# Redesigning a minibinder for 2-C-methyl-D-erythritol 2,4-cyclodiphosphate synthase

On the surface of 2-C-methyl-D-erythritol 2,4-cyclodiphosphate synthase, helices and loops form a patch of hydrophobic side chains edged with charged ones. A 65-residue minibinder covers it with its second and third helices and the loop between them.

Target sequence: MRVGIGYDVHKLVENRKLILGGVEIQYSKGLLGHSDADVLVHAIIDSILGAAGLGDIGKLFPDSDNKYKGISSLKLLKEVNALIKDKGYKIGNIDSTIIAQKPKISPYIEDIKKSLCNVLDIDLGSINIKATTEEGLGFTGRGEGISSQSICLLI

Starting binder: QSEKERRLRRQAREKVEEAKRKGQKNPVSEEDLYLFFKFVKRILGDELSNNEIFDRAYDYLYDYQ

Here is the predicted structure of the unmutated complex.
């Protein structure tokens, strides 16, 4: 059994869609990045790669290279899942936290879980998605960005 | 797809053997390079040549072993 962690953060800006776990969240702002900036999916990807000992996604697809612009985060997750399966691993479980002062994430959590399980081909009981504020503290508490943490068990 | 797979595995082997000839210690395994090539190809196959993908996959795996 192997354990990996992932962390990602993106700035909130006007006039972008907010996508978390492949689900659009209704809000006036979205996350800034070269991709769809899905901070939850990126944290999950890095937790899977970390558990497999395969580094982190940012080093493989650096933001400085325009060749990666527009890559769907769910597409990337699907290919990471295929890679770890080819190496003989199976996902045991995933536990993730979204850190956001606004908007409220709880109404979307079930859809987020379904979206991720469909891409990963795992049971809903194998993934847990949580949301919390930062209590008004720091950049996440001031609404400047959203971060996510994830842990993955590979068996 | 069997013929394409055999060709790509030969290319992975040749890349690893070239690194050995240049004196690189602890070269990336042929199997890991092949699997990682497929992974990068599915993501960037329209943007990079196969040689570019092999080079990127090799350098990445070498840095993380």
């Amino acid at each position: 059994m192997r354990v990996g962690i992932g962390y990602d953060v993106h700035k909130l800006v006007e006039n972008r869609k907010l996508i978390l776990g492949g689900v659009e969240i209704q809000y006036s702002k979205g996350l800034l990045g070269h991709s769809d900036a899905d901070v939850l999916v990126h944290a999950i990807i890095d937790s899977i790669l970390g558990a497999a000992g395969l580094g982190d996604i940012g080093k493989l697809f650096p933001d400085s290279d325009n060749k990666y612009k527009g890559i769907s985060s769910l597409k990337l997750l699907k290919e990471v899942n295929a890679l770890i399966k080819d190496k003989g691993y199976k996902i045991g479980n995933i536990d993730s936290t979204i850190i956001a002062q606004k908007p409220k994430i709880s109404p979307y959590i079930e859809d987020i879980k379904k979206s991720l399980c469909n891409v990963l081909d795992i049971d809903l009981g194998s993934i847990n998605i949580k949301a919390t504020t930062e209590e008004g503290l720091g950049f996440t508490g001031r609404g400047e960005g959203i971060s996510s943490q994830s842990i993955c068990l590979l068996i | 797809q069997s013929e394409k797979e055999r060709r790509l595995r030969r290319q992975a082997r040749e890349k690893v053997e070239e690194a050995k000839r240049k004196g690189q210690k602890n070269p990336v395994s042929e199997e890991d390079l092949y699997l990682f090539f497929k992974f990068v190809k599915r993501i960037l196959g329209d943007e990079l040549s196969n040689n570019e993908i092999f080079d990127r996959a090799y350098d990445y795996l070498y840095d993380y072993q």

All structures here are computed rather than measured, as is every verdict on whether binding rises, falls or holds. Each round changes the best binder so far, called the reference, and is compared with it.

## Round 1: F39M+Y60L+L61T

What happens to binding with F39M+Y60L+L61T?

Result: Predicted binding decreases sharply. In the reference, binder Phe39 nestles among target Leu60, Phe61, Val80 and Leu83, binder Tyr60 hydrogen-bonds to the target backbone, and binder Leu61 makes only glancing contact. The variant cannot be placed reliably. Losing both rings is a plausible cause, though the changes are not separated.

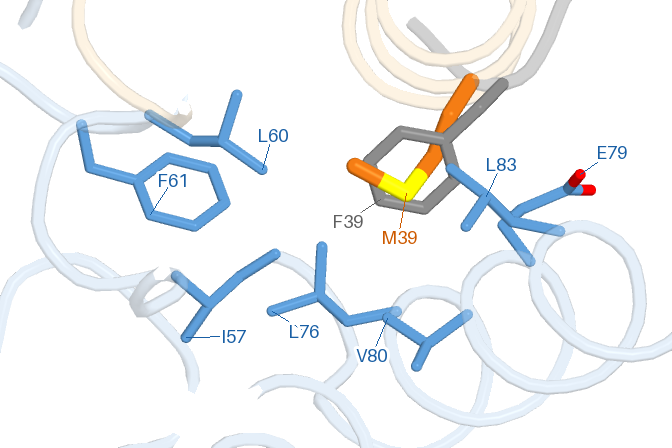
F39M, with the old side chain in gray, the new in orange, and target residues including Leu60, Phe61 and Leu83 in blue. Dashes in these pictures mark polar contacts in a single prediction; the text follows the consensus of the predictions, so the two can differ.

## Round 2: V40L

Would swapping in V40L be an upgrade?

Result: Yes, a predicted upgrade. Binder Val40 only grazes target Leu60, whereas the longer leucine reaches target Phe61. Binder Phe39 loses its own contact with that ring, but the added hydrophobic reach seems worth the trade. V40L joins the reference.

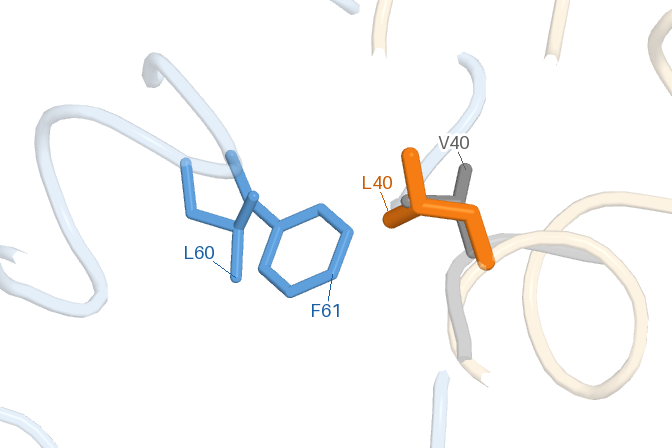
V40L beside target Leu60 and Phe61.

## Round 3: L35Y+F36L+R42H

Does L35Y+F36L+R42H make the association less stable?

Result: Yes, the modelled association is far less stable. Beforehand, binder Leu35 rests against target Asp86 and Lys87, binder Phe36 covers target Leu60 and Leu83, and binder Arg42 forms a salt bridge with target Glu79. No trustworthy arrangement emerges afterward, so the damage cannot be traced to one change.

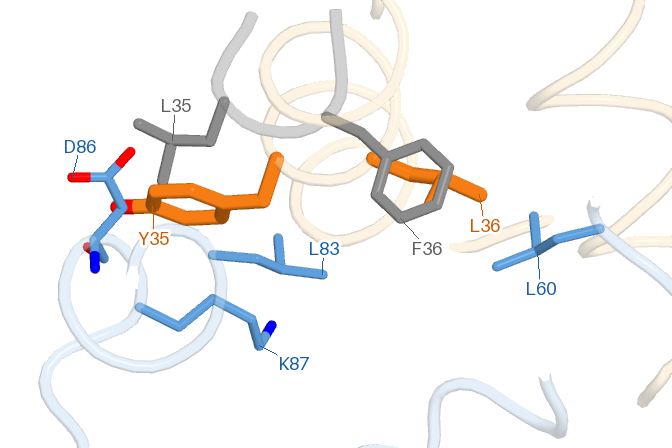
L35Y and F36L with target Leu60, Leu83, Asp86 and Lys87.

## Round 4: Y60T

Does Y60T make a better or a worse binder?

Result: A worse binder, by prediction. Binder Tyr60 hydrogen-bonds to the backbone of target Leu54 and Asp56 while leaning on target Leu54, Lys59 and Leu60. Threonine merely brushes target Leu60. It also carries a hydroxyl, but apparently on too short a side chain.

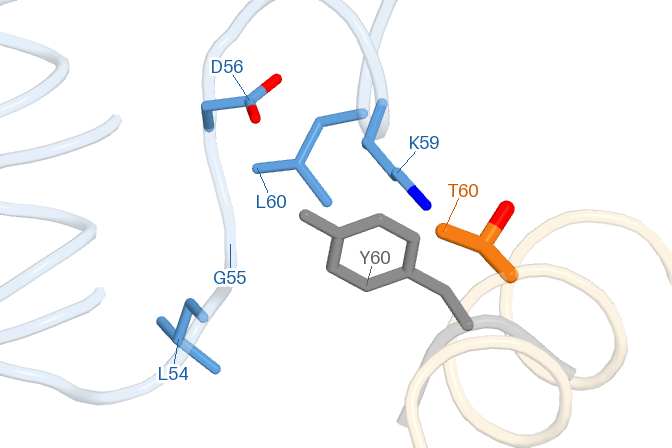
Y60T near target Leu54, Asp56, Lys59 and Leu60.

## Round 5: F36W+F39N+D63L

Is F36W+F39N+D63L cause for worry?

Result: Yes, binding is predicted to worsen greatly, and no dependable complex emerges. Binder Asp63 hardly reaches target Lys59, whereas both phenylalanines lie against target Leu60 and Leu83. Bulky tryptophan and polar asparagine on that greasy surface are therefore the likelier culprits.

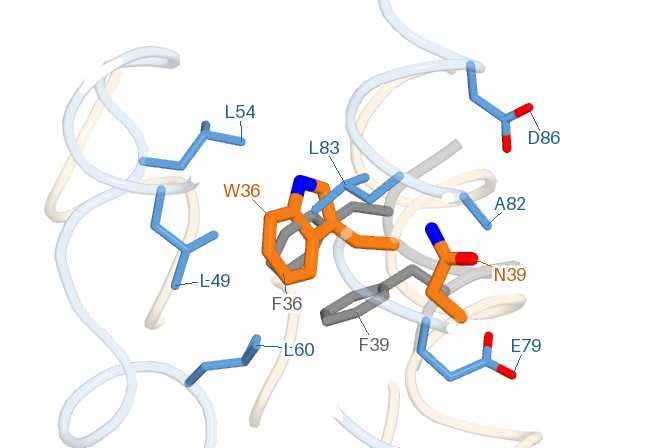
F39N and F36W with target Leu54, Leu60, Glu79 and Leu83.

## Round 6: L35E+L48Q+R56H

How does binding respond to L35E+L48Q+R56H?

Result: Computed binding falls steeply. Binder position 35 loses its hold on target Asp86 and Lys87, and binder Lys38 loses its salt bridge to that aspartate, which may repel the new glutamate. Binder Gln48 still touches target Lys67. Binder position 56 trades its salt bridge with target Asp65 for hydrogen bonds to target Tyr68 and the Leu60 backbone. The individual costs remain unknown.

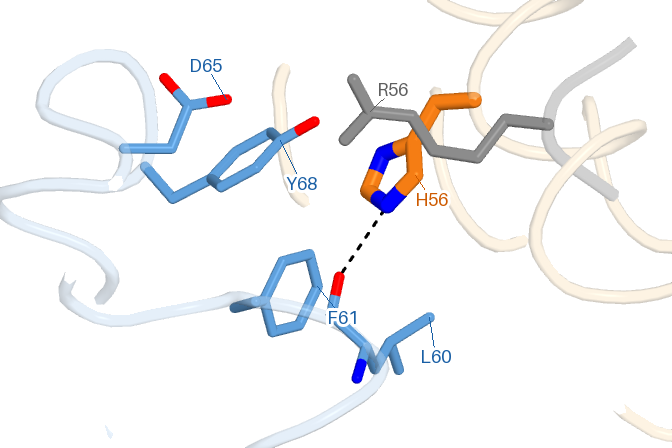
R56H among target Leu60, Phe61, Asp65 and Tyr68.

## Round 7: I43R

Suppose I43R goes in. Is that an upgrade?

Result: No, a large predicted downgrade. Binder Ile43 tucks against target Phe61, Ile71, Leu76 and Glu79. The arginine variant has no reliable placement, probably because a long, charged side chain fits this mostly hydrophobic niche poorly, even with a glutamate nearby.

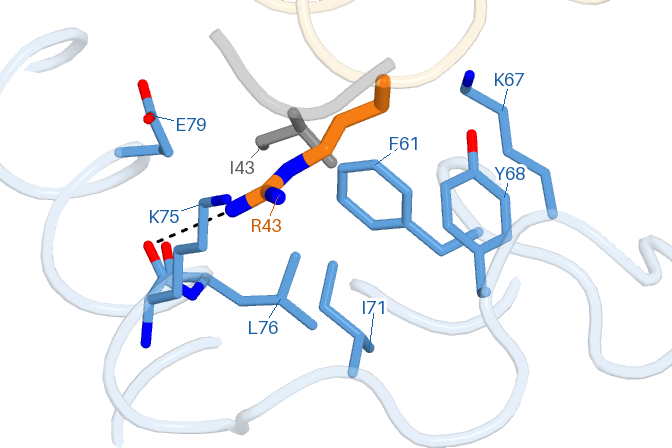
I43R with target Phe61, Ile71, Leu76 and Glu79.

## Round 8: L44F+E47D+L48F

Does L44F+E47D+L48F destabilize the complex?

Result: No, modelled stability is about the same. Binder Phe44 adds contact with target Phe61, binder Phe48 adds target Tyr68, and the backbone of binder Asp47 hydrogen-bonds to target Lys67. Meanwhile, binder Leu40 loses target Phe61. The gains and loss may cancel, and the reference stands.

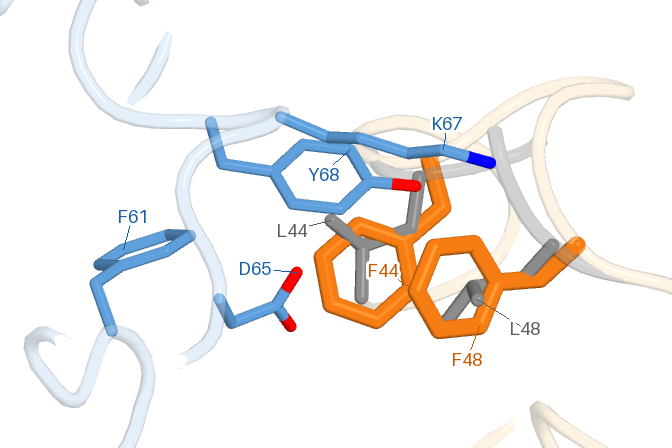
L44F and L48F near target Phe61, Lys67 and Tyr68.

## Round 9: L35F+R42H+E47R

Is the binder better or worse with L35F+R42H+E47R?

Result: Much worse, in the prediction. Binder Phe35 keeps target Asp86 but loses target Lys87. Binder His42 hydrogen-bonds to target Glu79, but this mostly neutral residue lacks arginine's salt bridge. Binder Arg56 also loses its bridge to target Asp65. New hydrogen bonds, including those from binder Arg47 to the backbone of target Lys67 and Lys69, apparently cannot compensate.

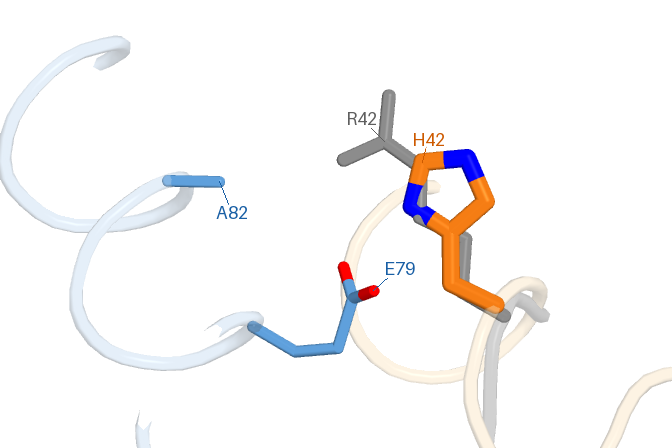
R42H beside target Glu79 and Ala82.

## Round 10: Y64Q

Should we worry about Y64Q?

Result: No, it is predicted to enhance binding. Binder Tyr64 lies along target Leu54, Gly55 and Lys59. Glutamine keeps the leucine contact and hydrogen-bonds to the glycine's backbone, suggesting that a flexible amide suits this target loop. Y64Q joins the reference.

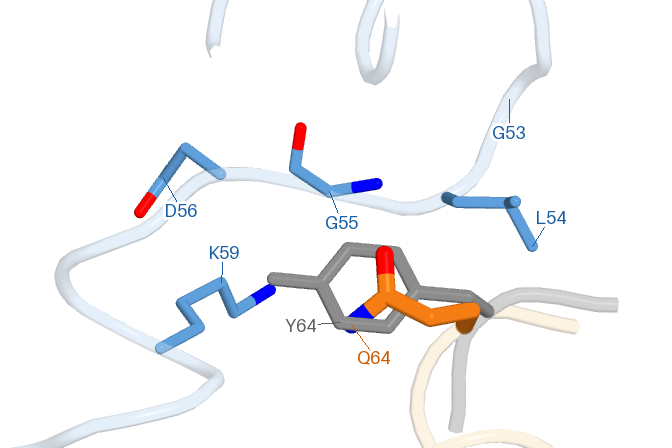
Y64Q with target Leu54, Gly55 and Lys59.

## Round 11: F36V

What does introducing F36V do to binding?

Result: Predicted binding decreases greatly. Binder Phe36 presses against target Leu60 and Leu83, which valine scarcely reaches, and binder Gln64 loses its hydrogen bond to target Gly55. Hydrophobicity alone seems insufficient here without the size to span the gap.

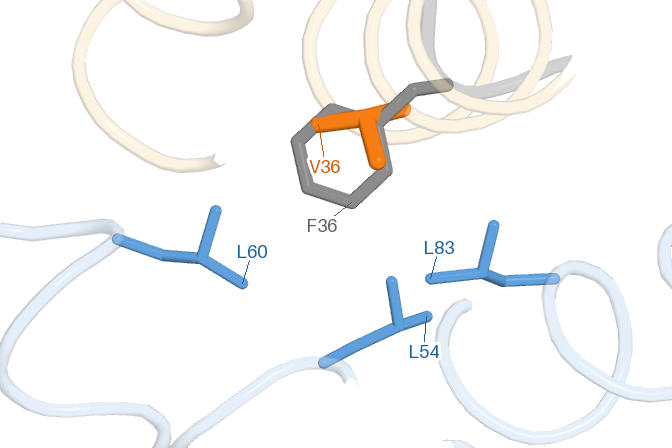
F36V facing target Leu54, Leu60 and Leu83.

## Round 12: E31R+E47K+R56K

Would E31R+E47K+R56K be an upgrade?

Result: Yes, a computed upgrade. Binder Glu31 has no lasting partner, but arginine there hydrogen-bonds to the backbone of target Asp86. Binder Lys47 keeps the contact with target Lys67. Binder Lys56 gives up the salt bridge to target Asp65, retains a hydrogen bond to the backbone of target Leu60, and settles against that leucine and target Tyr68, also bonding to the tyrosine. No single change can claim the credit, and all three enter the reference.

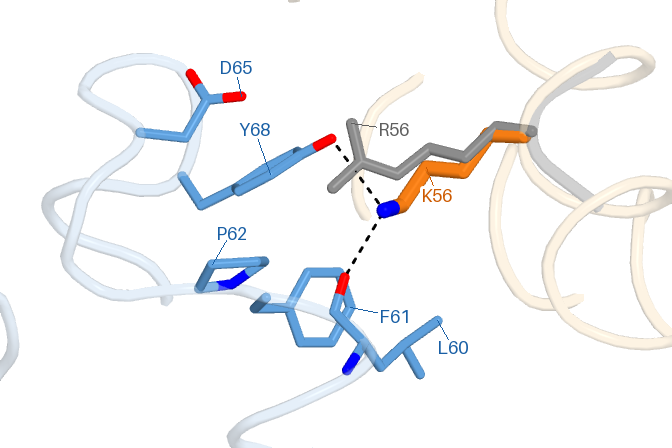
R56K among target Leu60, Asp65 and Tyr68.

## Round 13: I53L

Does I53L make the association less stable?

Result: No, predicted stability is about the same. Neither isoleucine nor leucine at this spot on the binder's third helix steadily touches the target. Binder Lys47 gains hydrogen bonds to the backbone of target Lys67 and Lys69 without evident benefit, and the reference stays.

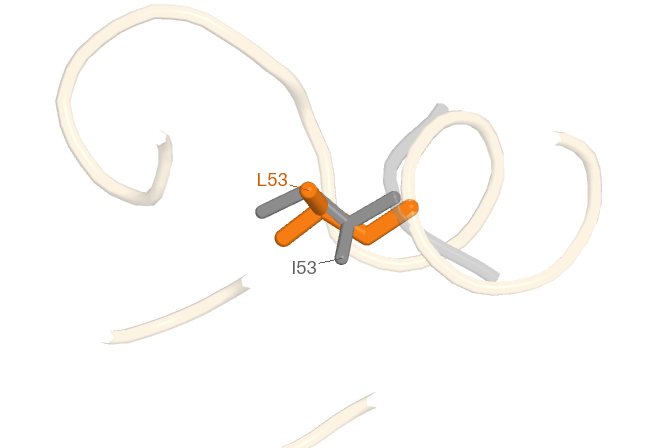
I53L, with no target residue close enough to draw.

## Round 14: E3A+Q11M+D46E

Does E3A+Q11M+D46E give a better or a worse binder?

Result: Neither; predicted binding stays comparable. These positions, in the binder's first helix and connecting loop, lack persistent target contacts before and after. The same extra bonds from binder Lys47 appear, and the changes are not kept.

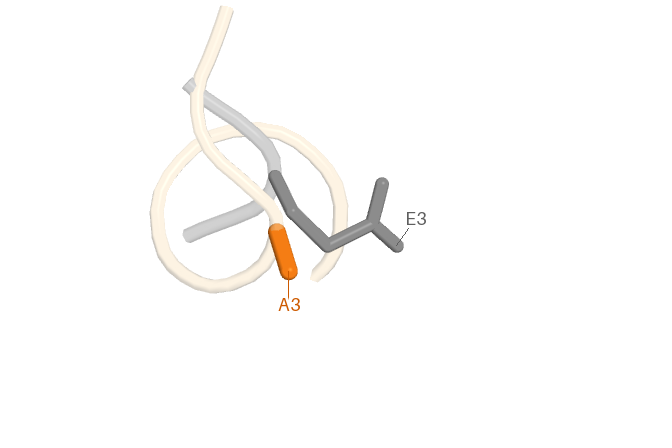
E3A, with no target residue within drawing range.

## Round 15: F39L

Is F39L a reason for concern?

Result: Yes, binding is predicted to worsen severely. Binder Phe39 spans target Leu60, Leu76, Glu79, Val80 and Leu83. Leucine loses target Leu60 and Leu76, while binder Gln64 lets go of target Leu54 and Gly55. Some contacts form elsewhere, but they apparently cannot replace the ring's broad reach.

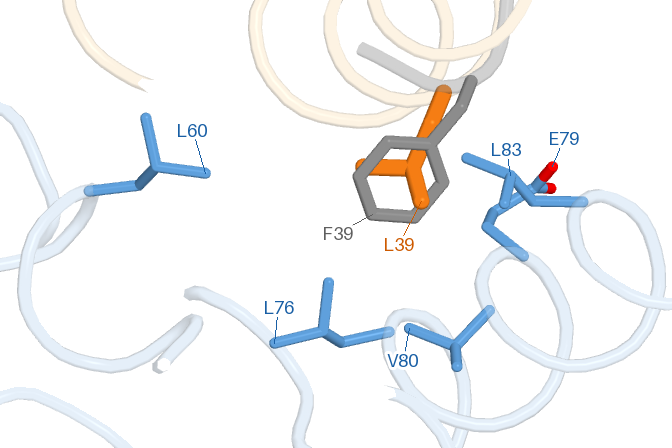
F39L with target Leu60, Leu76, Glu79, Val80 and Leu83.

## Round 16: S49T

What happens to binding with S49T?

Result: Modelled binding stays put. Neither side chain at this binder loop position consistently meets the target, so the extra methyl group probably has little to do. The reference is unchanged.

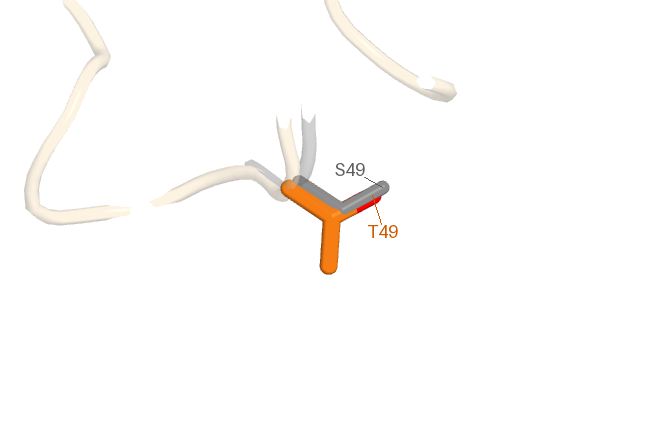
S49T, with no target residue near enough to show.

## Round 17: D32S

Suppose D32S is swapped in. Is it an upgrade?

Result: No, a major predicted downgrade. Binder Asp32 forms a salt bridge with target Lys87, which short, neutral serine only skims. Binder Phe36 and Phe39 also lose target Leu54 and Leu60, respectively, suggesting that the charge pair helps seat the helix.

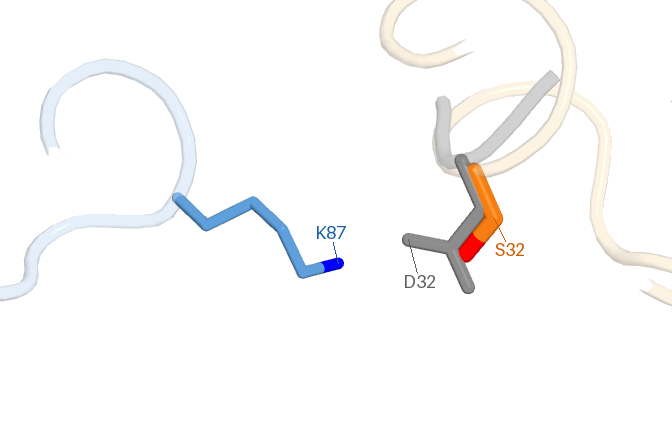
D32S opposite target Lys87.

## Round 18: R31K+D32K+F39I

Does R31K+D32K+F39I loosen the association?

Result: Yes, it is predicted to be far less stable, with no convincing bound arrangement. The changes replace the binder's hydrogen-bond donor to target Asp86, its acidic partner for target Lys87 and its central ring. Repulsion between lysines and reduced hydrophobic coverage could both contribute.

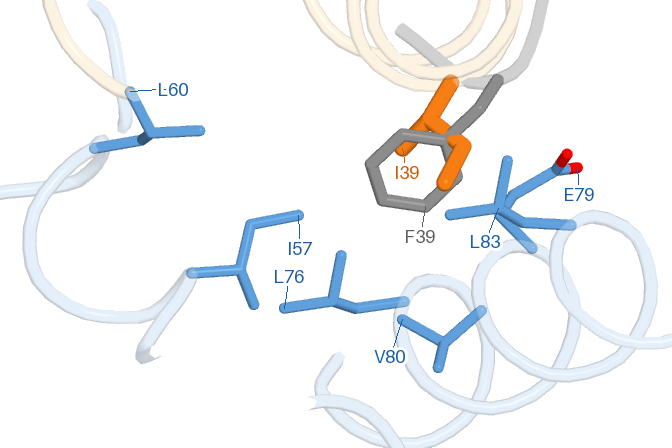
F39I with target Leu60, Leu76, Val80 and Leu83.

## The final design

The best design overall is the reference from round 12, carrying E31R+V40L+E47K+R56K+Y64Q. Its predicted binding is far better than the starting binder's, and its interface is modelled with confidence.

Final binder: QSEKERRLRRQAREKVEEAKRKGQKNPVSERDLYLFFKFLKRILGDKLSNNEIFDKAYDYLYDQQ

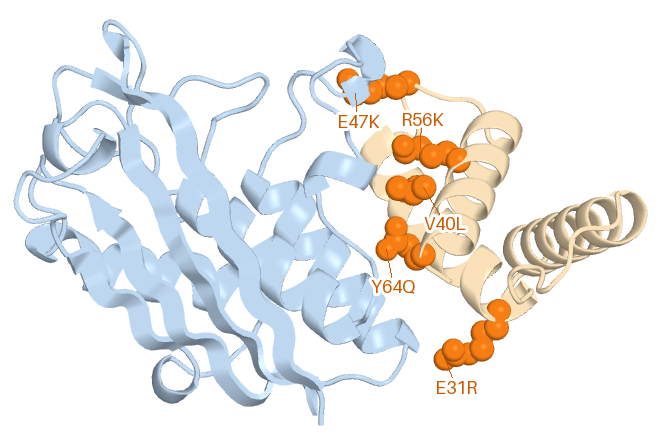
The final complex, with the target in pale blue, the binder in pale orange and side chains that differ from the start as orange spheres.

## What this target wants from a binder

The predictions favor a hydrophobic face on the binder's second helix: phenylalanines at 36 and 39, leucine at 40 and isoleucine at 43, together covering target Leu60, Phe61, Leu76 and Leu83. On the third helix, they favor tyrosine at 60 and glutamine at 64, both long enough to hydrogen-bond to the backbone of a target loop.

At the rim, they favor an acid at binder position 32 for target Lys87. Binder Arg31, Leu35, Arg42, Lys47 and Lys56 also belong to the preferred design, though their support comes only from combined changes.

The predictions argue against shrinking the rings at binder positions 36, 39 and 60, putting arginine at 43, or removing the charge at 32. Changes that stay out of contact with the target make little predicted difference.